Client: The target is phosphoribosyl-ATP pyrophosphatase from Eubacteriales: MNQNNVIKDLYEIIEDRKINPGENSYTSYLFEKGLDKILKKVGEECSEVIIGSKNNNKNEIIYEISDLIYHILVLMVEQNIKLEDIEKELSKRREKTGNKKPERIGVDKNS

The starting nanobody, numbered sequentially along the chain, is: QVQLQESGGGLVQAGGSLRLSCAASGNILSIGWMGWYRQAPGKEREFVAAISRGGSTDYADSVKGRFTISRDNAKNTVYLQMNSLKPEDTAVYYCASAWETYWGQGTQVTVSS

Folding the sequences together gives this model.
């Protein structure tokens, strides 16, 4: 069963807004203002996630996490970072964090 | 599906005020900001203001200090309070989802000198 990849679809829409700014969308506006504006929005959305979590409001948390993801994707497009770059890094970490035997110290704690 | 309906436009003298409303119906679980855009005759549509679900705002430089965007999540409505209107503000104003393609039909604002 194939899943829809909403994140990949969203990334491609954001990319299109940078390349084709003729609609003057909010996304195109962010690229026009540049990196510092985008970084500010990432920070603001991160703060909103924290506030939503402190309020213990699930719907608010979902909305603010979604907005944070959106602005992180805008940042990635601005910096020429592809979704594949992130996937490769995470895949490397998962492979390396398997049940690796320590060689001297750092033995897995006795379970 | 999402439907957006603007209202509150009209004719006003320069220096006056108008308040636009954008009522949303359907399932508003869209990711992103909601915003206002405008299009004057013969010009491209331009960004005016945006607001996040949590209330964070952003404004085009040409309206900053004169326009205020707000939202009432209980009513699924976004507002644009327009003060100190100028003839240059004359346009059709559209409400839209920030990253989706849902748009309202537009409401005319005409500012006479």
């Amino acid at each position: 069963m194939n899943q829809n990849n909403v994140i990949k679809d969203l990334y491609e829409i954001i990319e299109d807004r940078k390349i084709n700014p003729g609609e003057n969308s909010y996304t195109s506006y962010l690229f026009e203002k540049g990196l510092d504006k985008i970084l500010k929005k990432v920070g603001e959305e991160c703060s909103e996630v924290i506030i939503g979590s402190k309020n213990n409001n699930k719907n608010e948390i979902i909305y603010e996490i979604s907005d944070l993801i959106y602005h992180i994707l805008v940042l990635m497009v601005e910096q020429n970072i592809k979704l594949e770059d992130i996937e490769k890094e995470l895949s490397k970490r998962r492979e390396k964090t398997g049940n690796k035997k320590p060689e001297r110290i750092g033995v897995d704690k006795n379970s | 599906q999402v439907q957006l309906q603007e209202s509150g436009g009209g004719l006003v003298q320069a220096g006056g005020s108008l308040r636009l409303s954008c009522a949303a119906s359907g399932n508003i679980l869209s990711i992103g900001w909601m915003g206002w855009y405008r299009q004057a005759p013969g010009k491209e549509r331009e960004f005016v203001a945006a607001i996040s679900r949590g209330g964070s705002t952003d404004y085009a430089d040409s309206v900053k200090g004169r326009f205020t965007i707000s939202r009432d999540n209980a009513k699924n409505t976004v507002y644009l309070q327009m003060n100190s209107l100028k003839p240059e503000d004359t346009a059709v104003y559209y409400c839209a989802s920030a990253w989706e393609t849902y748009w309202g039909q537009g409401t005319q604002v005409t500012v006479s000198s």

Consultant: All structures and effects here are computed, with none measured by experiment.

Client: With that nanobody as the template, tell me what p.Ser52Gly and p.Arg53Gln in CDR2 do to affinity.

Consultant: They leave predicted affinity about unchanged. Ser52 only grazes target Glu45, so glycine gives up little, and Gln53 rests on target Tyr63 as arginine does. Binder Gly32 loses its backbone hydrogen bond to target Asp67 without evident cost.

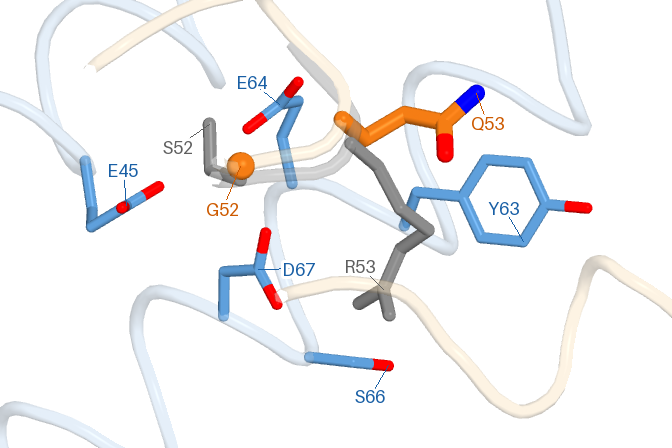
Changes p.Ser52Gly and p.Arg53Gln near target Glu45 and Tyr63, with old side chains gray, new ones orange and target residues blue. Here and below, any dashes link polar atoms that lie close in one sampled model; the discussion ignores those that don't recur across predictions.

Client: Should p.Ala50Val with p.Ser52Thr, both in CDR2, be considered a gain-of-binding mutant?

Consultant: No, it is predicted to be neutral. Val50 keeps alanine's contact with target Tyr26, Thr52 sits more fully against target Glu45, and binder Asp58 adds packing on target Lys37. The slightly larger side chains fit but bring no advantage.

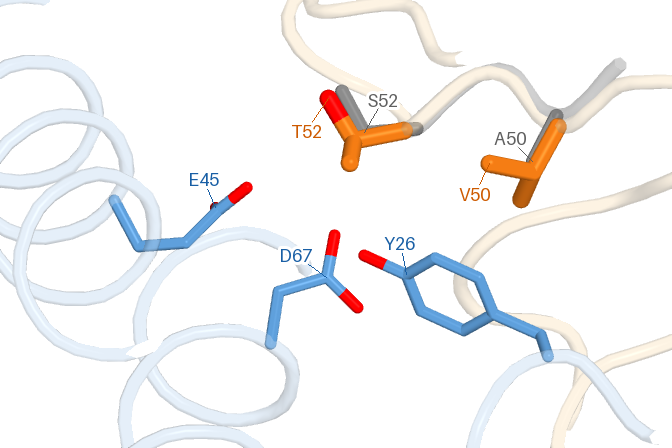
Changes p.Ala50Val and p.Ser52Thr beside target Tyr26 and Glu45.

Client: Do p.Gly32Phe in CDR1 and p.Ala98Val in CDR3 hurt binding?

Consultant: No, modelled binding is essentially unchanged, though the pose shifts. Phe32 loses glycine's bond to target Asp67, while Val98 reaches target Tyr26. Binder Trp33 now hydrogen-bonds to Asp67, but binder Arg45 and Ser56 lose their bonds to target Asn24 and Glu44. Gains and losses seem to cancel.

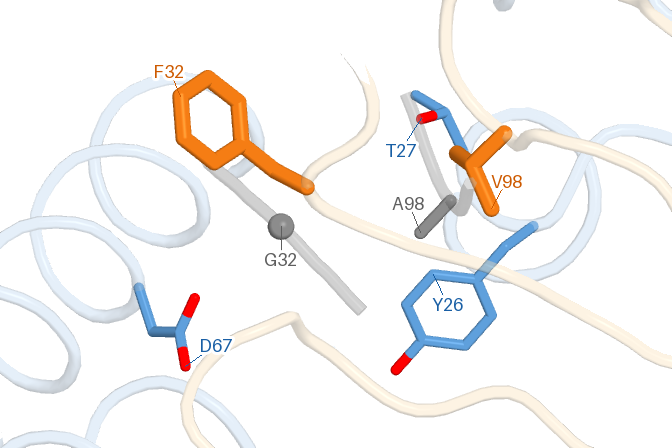
Changes p.Gly32Phe and p.Ala98Val with target Tyr26, Thr27 and Asp67.

Client: Claim: the CDR2 mutant p.Gly54His binds better than the template. Agree or disagree?

Consultant: Disagree; the prediction is about equal. Where glycine hardly reaches the target, histidine lies against its Glu48, Glu60 and Glu64 and hydrogen-bonds to the last. Binder Gly32 loses its bond to target Asp67, which may offset that.

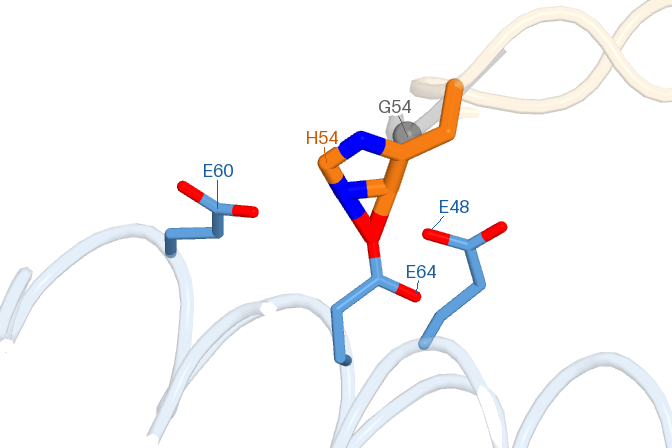
Change p.Gly54His among target Glu48, Glu60 and Glu64.

Client: Tell me what p.Gly32Leu in CDR1 does to affinity.

Consultant: Computed affinity stays about level. A backbone hydrogen bond to target Asp67 gives way to leucine packing on target Tyr63, apparently an even trade.

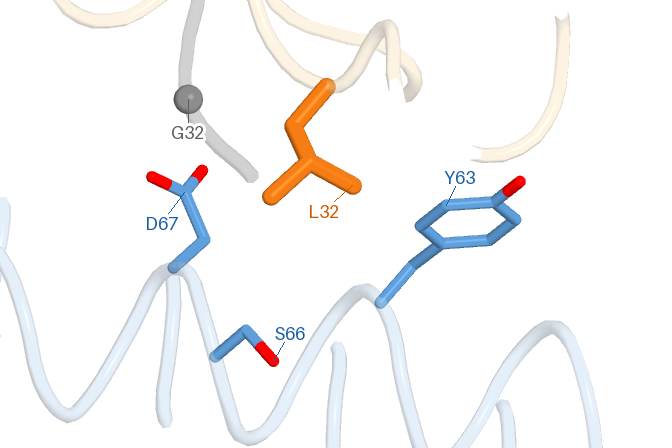
Change p.Gly32Leu near target Tyr63 and Asp67, with the old binder laid onto the new pose.

Client: Is p.Arg53Ile a gain-of-binding change?

Consultant: No, it is expected to be neutral. Isoleucine keeps the contact with target Tyr63, and its backbone bonds to target Asp67. Binder Trp99 gains target Ile13, but binder Leu29 and Gly32 let go of Tyr63 and Asp67. Arginine's charge appears dispensable.

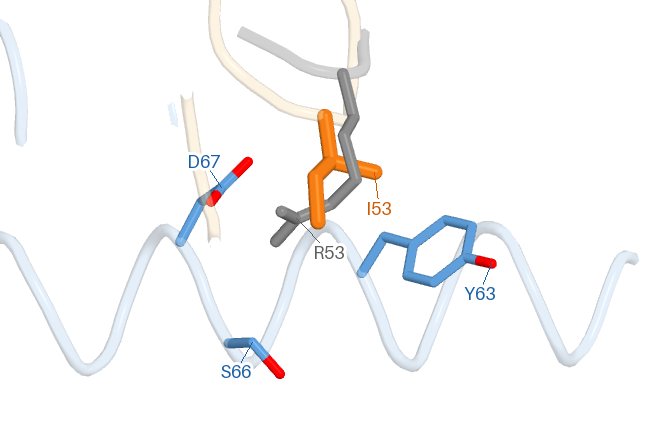
Change p.Arg53Ile beside target Tyr63 and Asp67.

Client: Does p.Ser30Ile in CDR1, together with p.Arg53Tyr, hurt binding?

Consultant: No, the pair is predicted to help, and this mutant becomes the template. Arg53 packs only on target Tyr63, whereas Tyr53 also covers target Glu60 and Glu64, plausibly because a broad ring can span neighbouring helical turns. Neither Ser30 nor Ile30 makes a lasting target contact, so tyrosine is the likelier cause, though it is not tested alone.

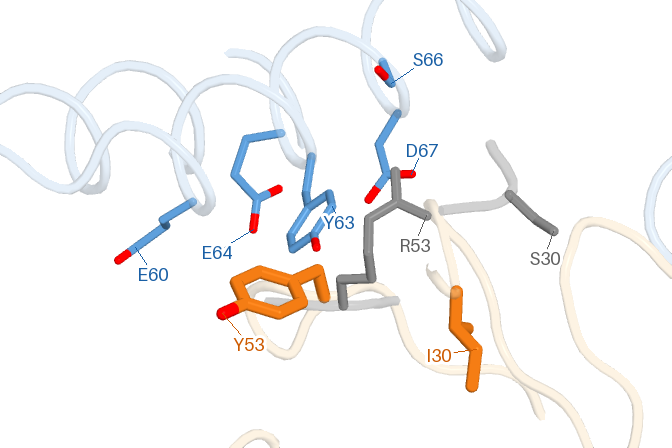
Changes p.Ser30Ile and p.Arg53Tyr with target Glu60, Tyr63 and Glu64.

Client: Claim: adding p.Leu29Phe in CDR1 and p.Ser52Arg improves on this template. Agree or disagree?

Consultant: Disagree; predicted binding is worse, with no reliable pose to read. In the template, Leu29 just brushes target Tyr63 and Ser52 hydrogen-bonds to target Glu48. Arginine may be too long for that spot despite the nearby acids, but phenylalanine could also be responsible.

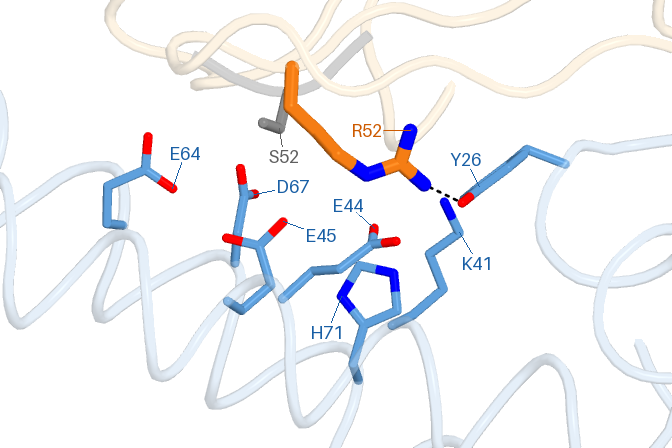
Change p.Ser52Arg with target Lys41, Glu44, Glu45 and Glu64.

Client: Tell me what p.Tyr53Lys and p.Asp58Tyr, both in CDR2, do to affinity.

Consultant: They lower predicted affinity sharply, and the binder's placement becomes uncertain. Asp58 forms salt bridges with target Lys37 and Lys41, hydrogen-bonds to target Tyr26 and packs on target Tyr29. An uncharged tyrosine cannot keep those bridges, and the ring at binder position 53 goes too, so either loss could matter.

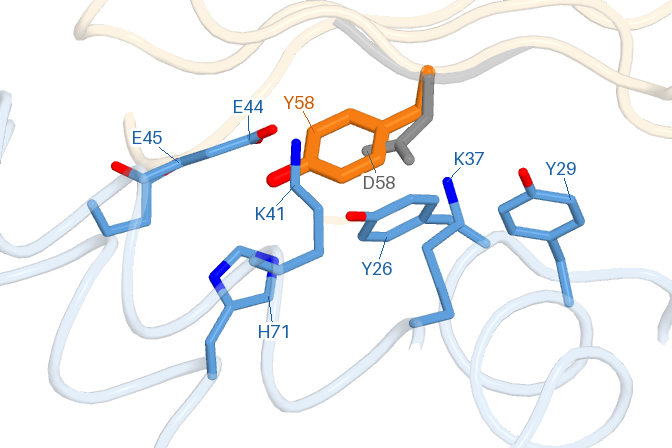
Change p.Asp58Tyr near target Tyr26, Lys37 and Lys41, with the mutant laid onto the template's pose.

Client: Should p.Gly54Lys with p.Thr57Trp, also CDR2, count as a gain of binding?

Consultant: No, it loses binding in the model. Lys54 forms a salt bridge with target Glu60 but gives up glycine's backbone bond to target Glu64. Trp57, like threonine, merely skims target Lys41. Binder Asp58 also stops packing on target Tyr26, and binder Trp99 loses a backbone bond to target Arg17. One new charge pair seems too little compensation.

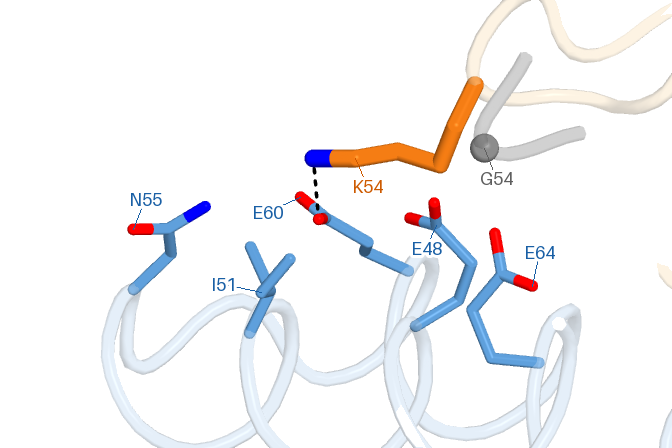
Change p.Gly54Lys near target Glu48, Glu60 and Glu64.

Client: Do p.Tyr53Asp and the CDR3 change p.Glu100Leu hurt binding?

Consultant: Yes, they are predicted to hurt, and no dependable pose emerges. Asp53 would bring negative charge toward target Glu60 and Glu64. Leu100 cannot keep glutamate's salt bridge to target Arg17 or its hydrogen bond to the backbone of target Tyr26. Both are plausible causes.

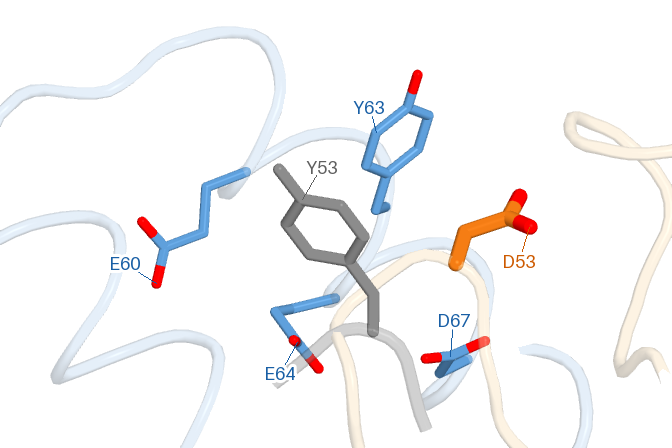
Change p.Tyr53Asp near target Glu60, Tyr63 and Glu64.

Client: Claim: p.Gly32Ser with p.Asp58Glu beats the template. Agree or disagree?

Consultant: Disagree; they are computed to be about equal. Ser32 adds packing on target Tyr63 and a hydrogen bond to target Asp67. Glu58 keeps both lysine salt bridges and hydrogen-bonds to target Tyr29 instead of Tyr26, though it comes close to the like charge of target Glu44. Either acid seems workable here.

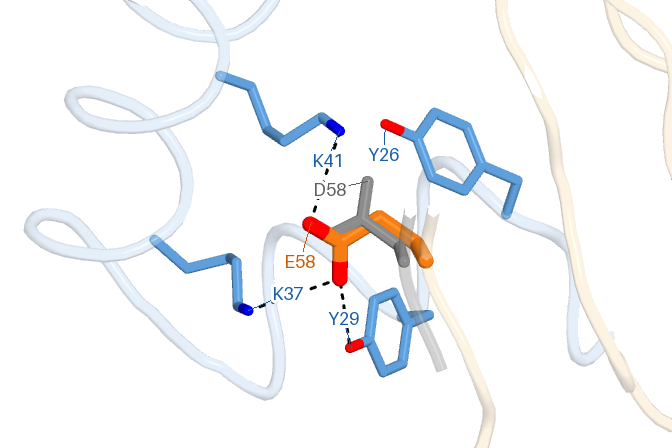
Change p.Asp58Glu among target Tyr26, Tyr29, Lys37 and Lys41.

Client: Tell me what p.Ile31Leu in CDR1 and p.Gly55Tyr in CDR2 do to affinity.

Consultant: Expected affinity hardly moves. Leu31, like isoleucine, only grazes target Tyr63, and Tyr55 engages target Glu48 no more than glycine does. The added bulk finds little to hold.

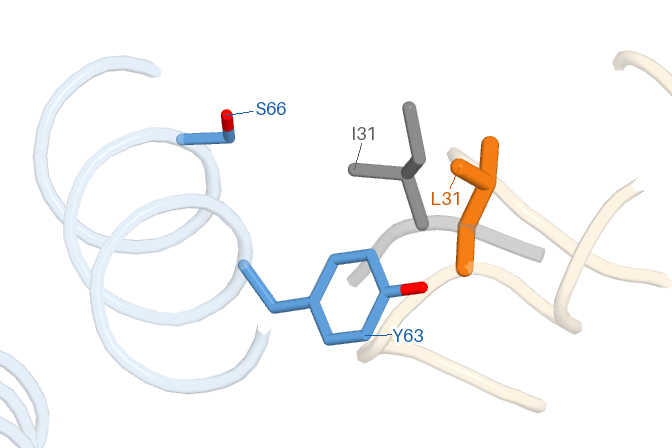
Change p.Ile31Leu near target Tyr63 and Ser66.

Client: Is p.Ala50Thr with p.Asp58Arg a gain-of-binding mutant?

Consultant: No, it shows a large predicted loss and has no trustworthy pose. Thr50 puts a polar group where alanine meets target Tyr26. Arg58 is the stronger suspect, since it would face target Lys37 and Lys41 with a positive charge.

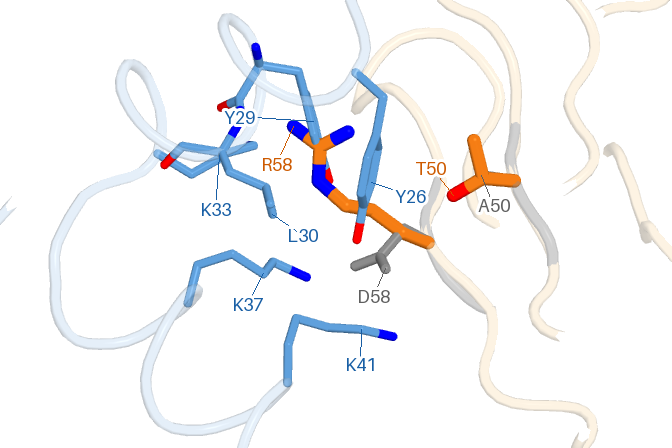
Changes p.Ala50Thr and p.Asp58Arg near target Tyr26, Lys37 and Lys41, with the mutant laid onto the template's pose.

Client: Do p.Tyr53Val and p.Gly54Arg hurt binding?

Consultant: Yes, modelled binding weakens. Val53 retains only a faint touch on target Glu64 out of tyrosine's broad contact. Arg54 gains a salt bridge to target Glu48 and packing on target Ile51, but loses the backbone bond to Glu64, while binder Asp58 stops packing on target Tyr26. Those last two losses echo the Lys54 mutant, although neither basic residue is tested alone.

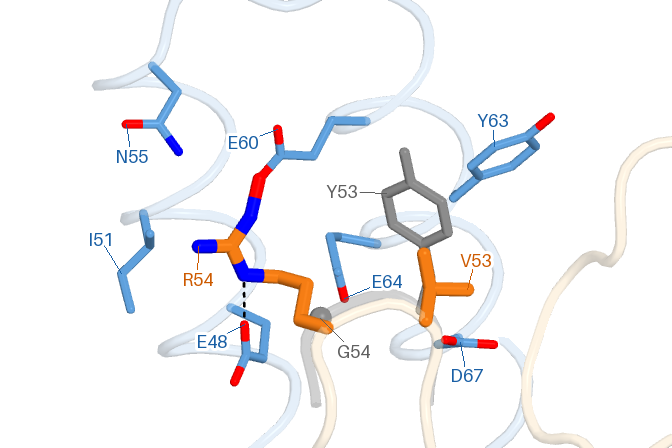
Changes p.Tyr53Val and p.Gly54Arg with target Glu48, Ile51, Tyr63 and Glu64.

Client: Claim: p.Ile31Arg with p.Asp58Arg makes a better binder. Agree or disagree?

Consultant: Disagree; it is predicted to bind far worse, and its pose is unresolved. Ile31 has only marginal target contacts to lose, whereas Asp58 has two salt bridges. A second steep drop with Arg58, alongside a different change, strengthens the inference that the target's lysines repel it.

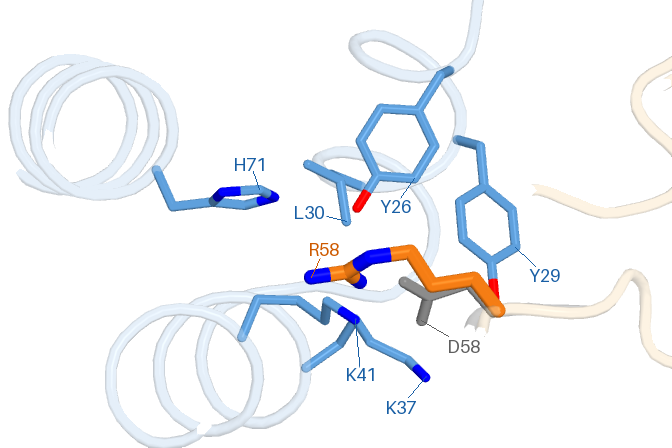
Change p.Asp58Arg near target Lys37 and Lys41, with the mutant laid onto the template's pose.

Client: Tell me what p.Ser52Asn does to affinity.

Consultant: It leaves the predicted affinity much the same. Serine hydrogen-bonds to target Glu48 and asparagine to target Glu45, so one small donor finds a neighbouring acid in place of the other.

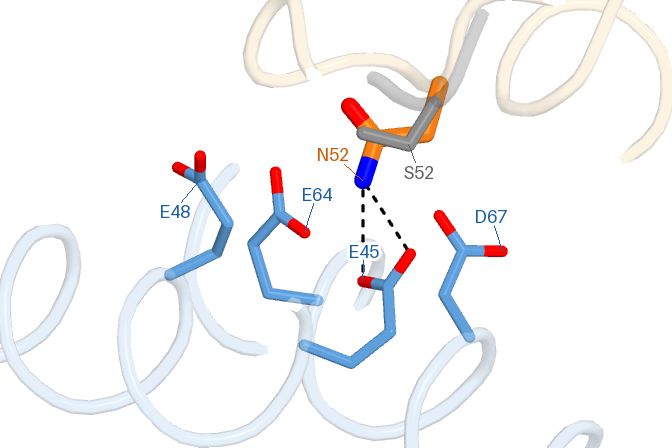
Change p.Ser52Asn near target Glu45 and Glu48.

Client: Should p.Trp33Ile in CDR1 be considered a gain of binding?

Consultant: Yes, it gains predicted binding and becomes the template. Isoleucine keeps tryptophan's contacts with target Tyr26, Tyr70 and His71 and adds target Asp67, while binder Ser56 gains a hydrogen bond to target Glu45. This single change earns the credit, perhaps because a compact hydrophobic side chain lets the surfaces settle closer.

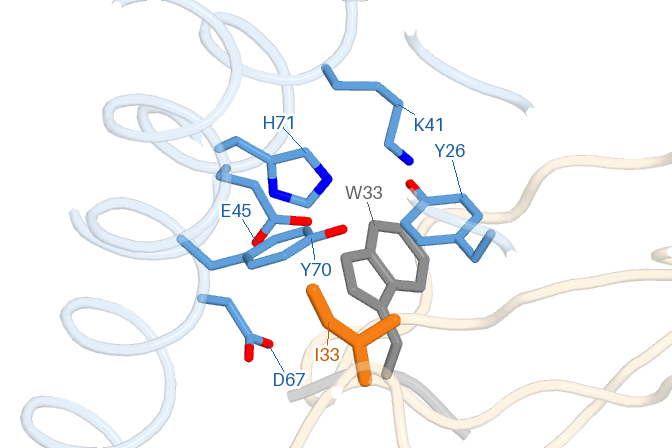
Change p.Trp33Ile among target Tyr26, Asp67, Tyr70 and His71.

Client: Do p.Leu29Val and p.Ala98Leu hurt binding?

Consultant: No, they help in the prediction, and both are kept. Ala98 scarcely reaches target Thr27, but Leu98 packs against target Tyr26 and Tyr70, and its backbone bonds to target Arg17. Binder Glu100 loses its salt bridge to that arginine. Position 29 has no stable contact before or after, so leucine filling space by the two rings is the likelier explanation, though not isolated.

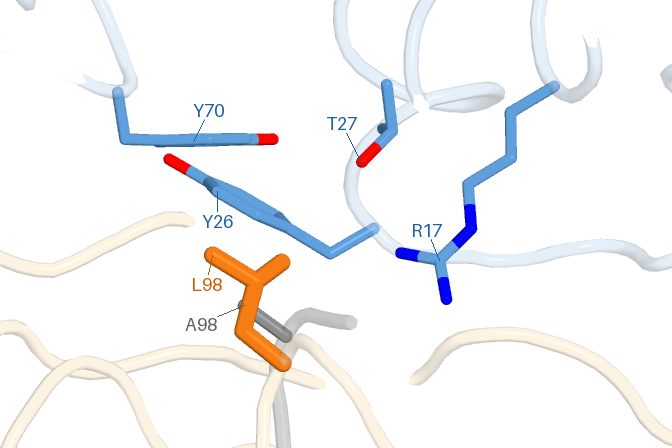
Change p.Ala98Leu with target Arg17, Tyr26 and Tyr70.

Client: Which design is best overall?

Consultant: That last mutant, carrying p.Leu29Val, p.Ser30Ile, p.Trp33Ile, p.Arg53Tyr and p.Ala98Leu. It is predicted to bind far better than the start, with a confidently modelled interface. Its sequence is: QVQLQESGGGLVQAGGSLRLSCAASGNIVIIGIMGWYRQAPGKEREFVAAISYGGSTDYADSVKGRFTISRDNAKNTVYLQMNSLKPEDTAVYYCASLWETYWGQGTQVTVSS

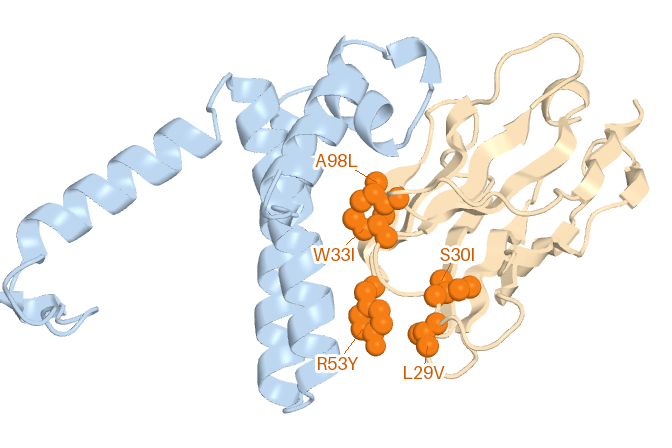
The final complex, with the target pale blue, the binder pale orange and side chains that differ from the start as orange spheres.

Client: What does this target want from a binder?

Consultant: The predictions favor hydrophobic cover around target Tyr26 and Tyr70, supplied by binder Ile33 and Leu98, with Phe47 and Ala50 also on Tyr26 and Trp99 reaching target Leu10, Ile13 and Tyr70. They favor an acid at binder 58 facing target Lys37 and Lys41, and tyrosine at 53 across target Glu60 and Tyr63. Small residues suit the rest of that loop: Ser52 and Ser56 bond to target Glu48, and the Gly54 backbone to target Glu64. The framework contributes too, with Tyr37 bonding to the backbone of target Tyr26 and Asp61 pairing with target Lys33.

The clearest thing to avoid is losing the negative charge at binder 58. More tentatively, since the changes come in pairs, avoid long basic side chains at 52 and 54, or replacing Tyr53 with something small or charged. Extra contacts alone do not guarantee better predicted binding, and added bulk at 32 or 55 shows no benefit.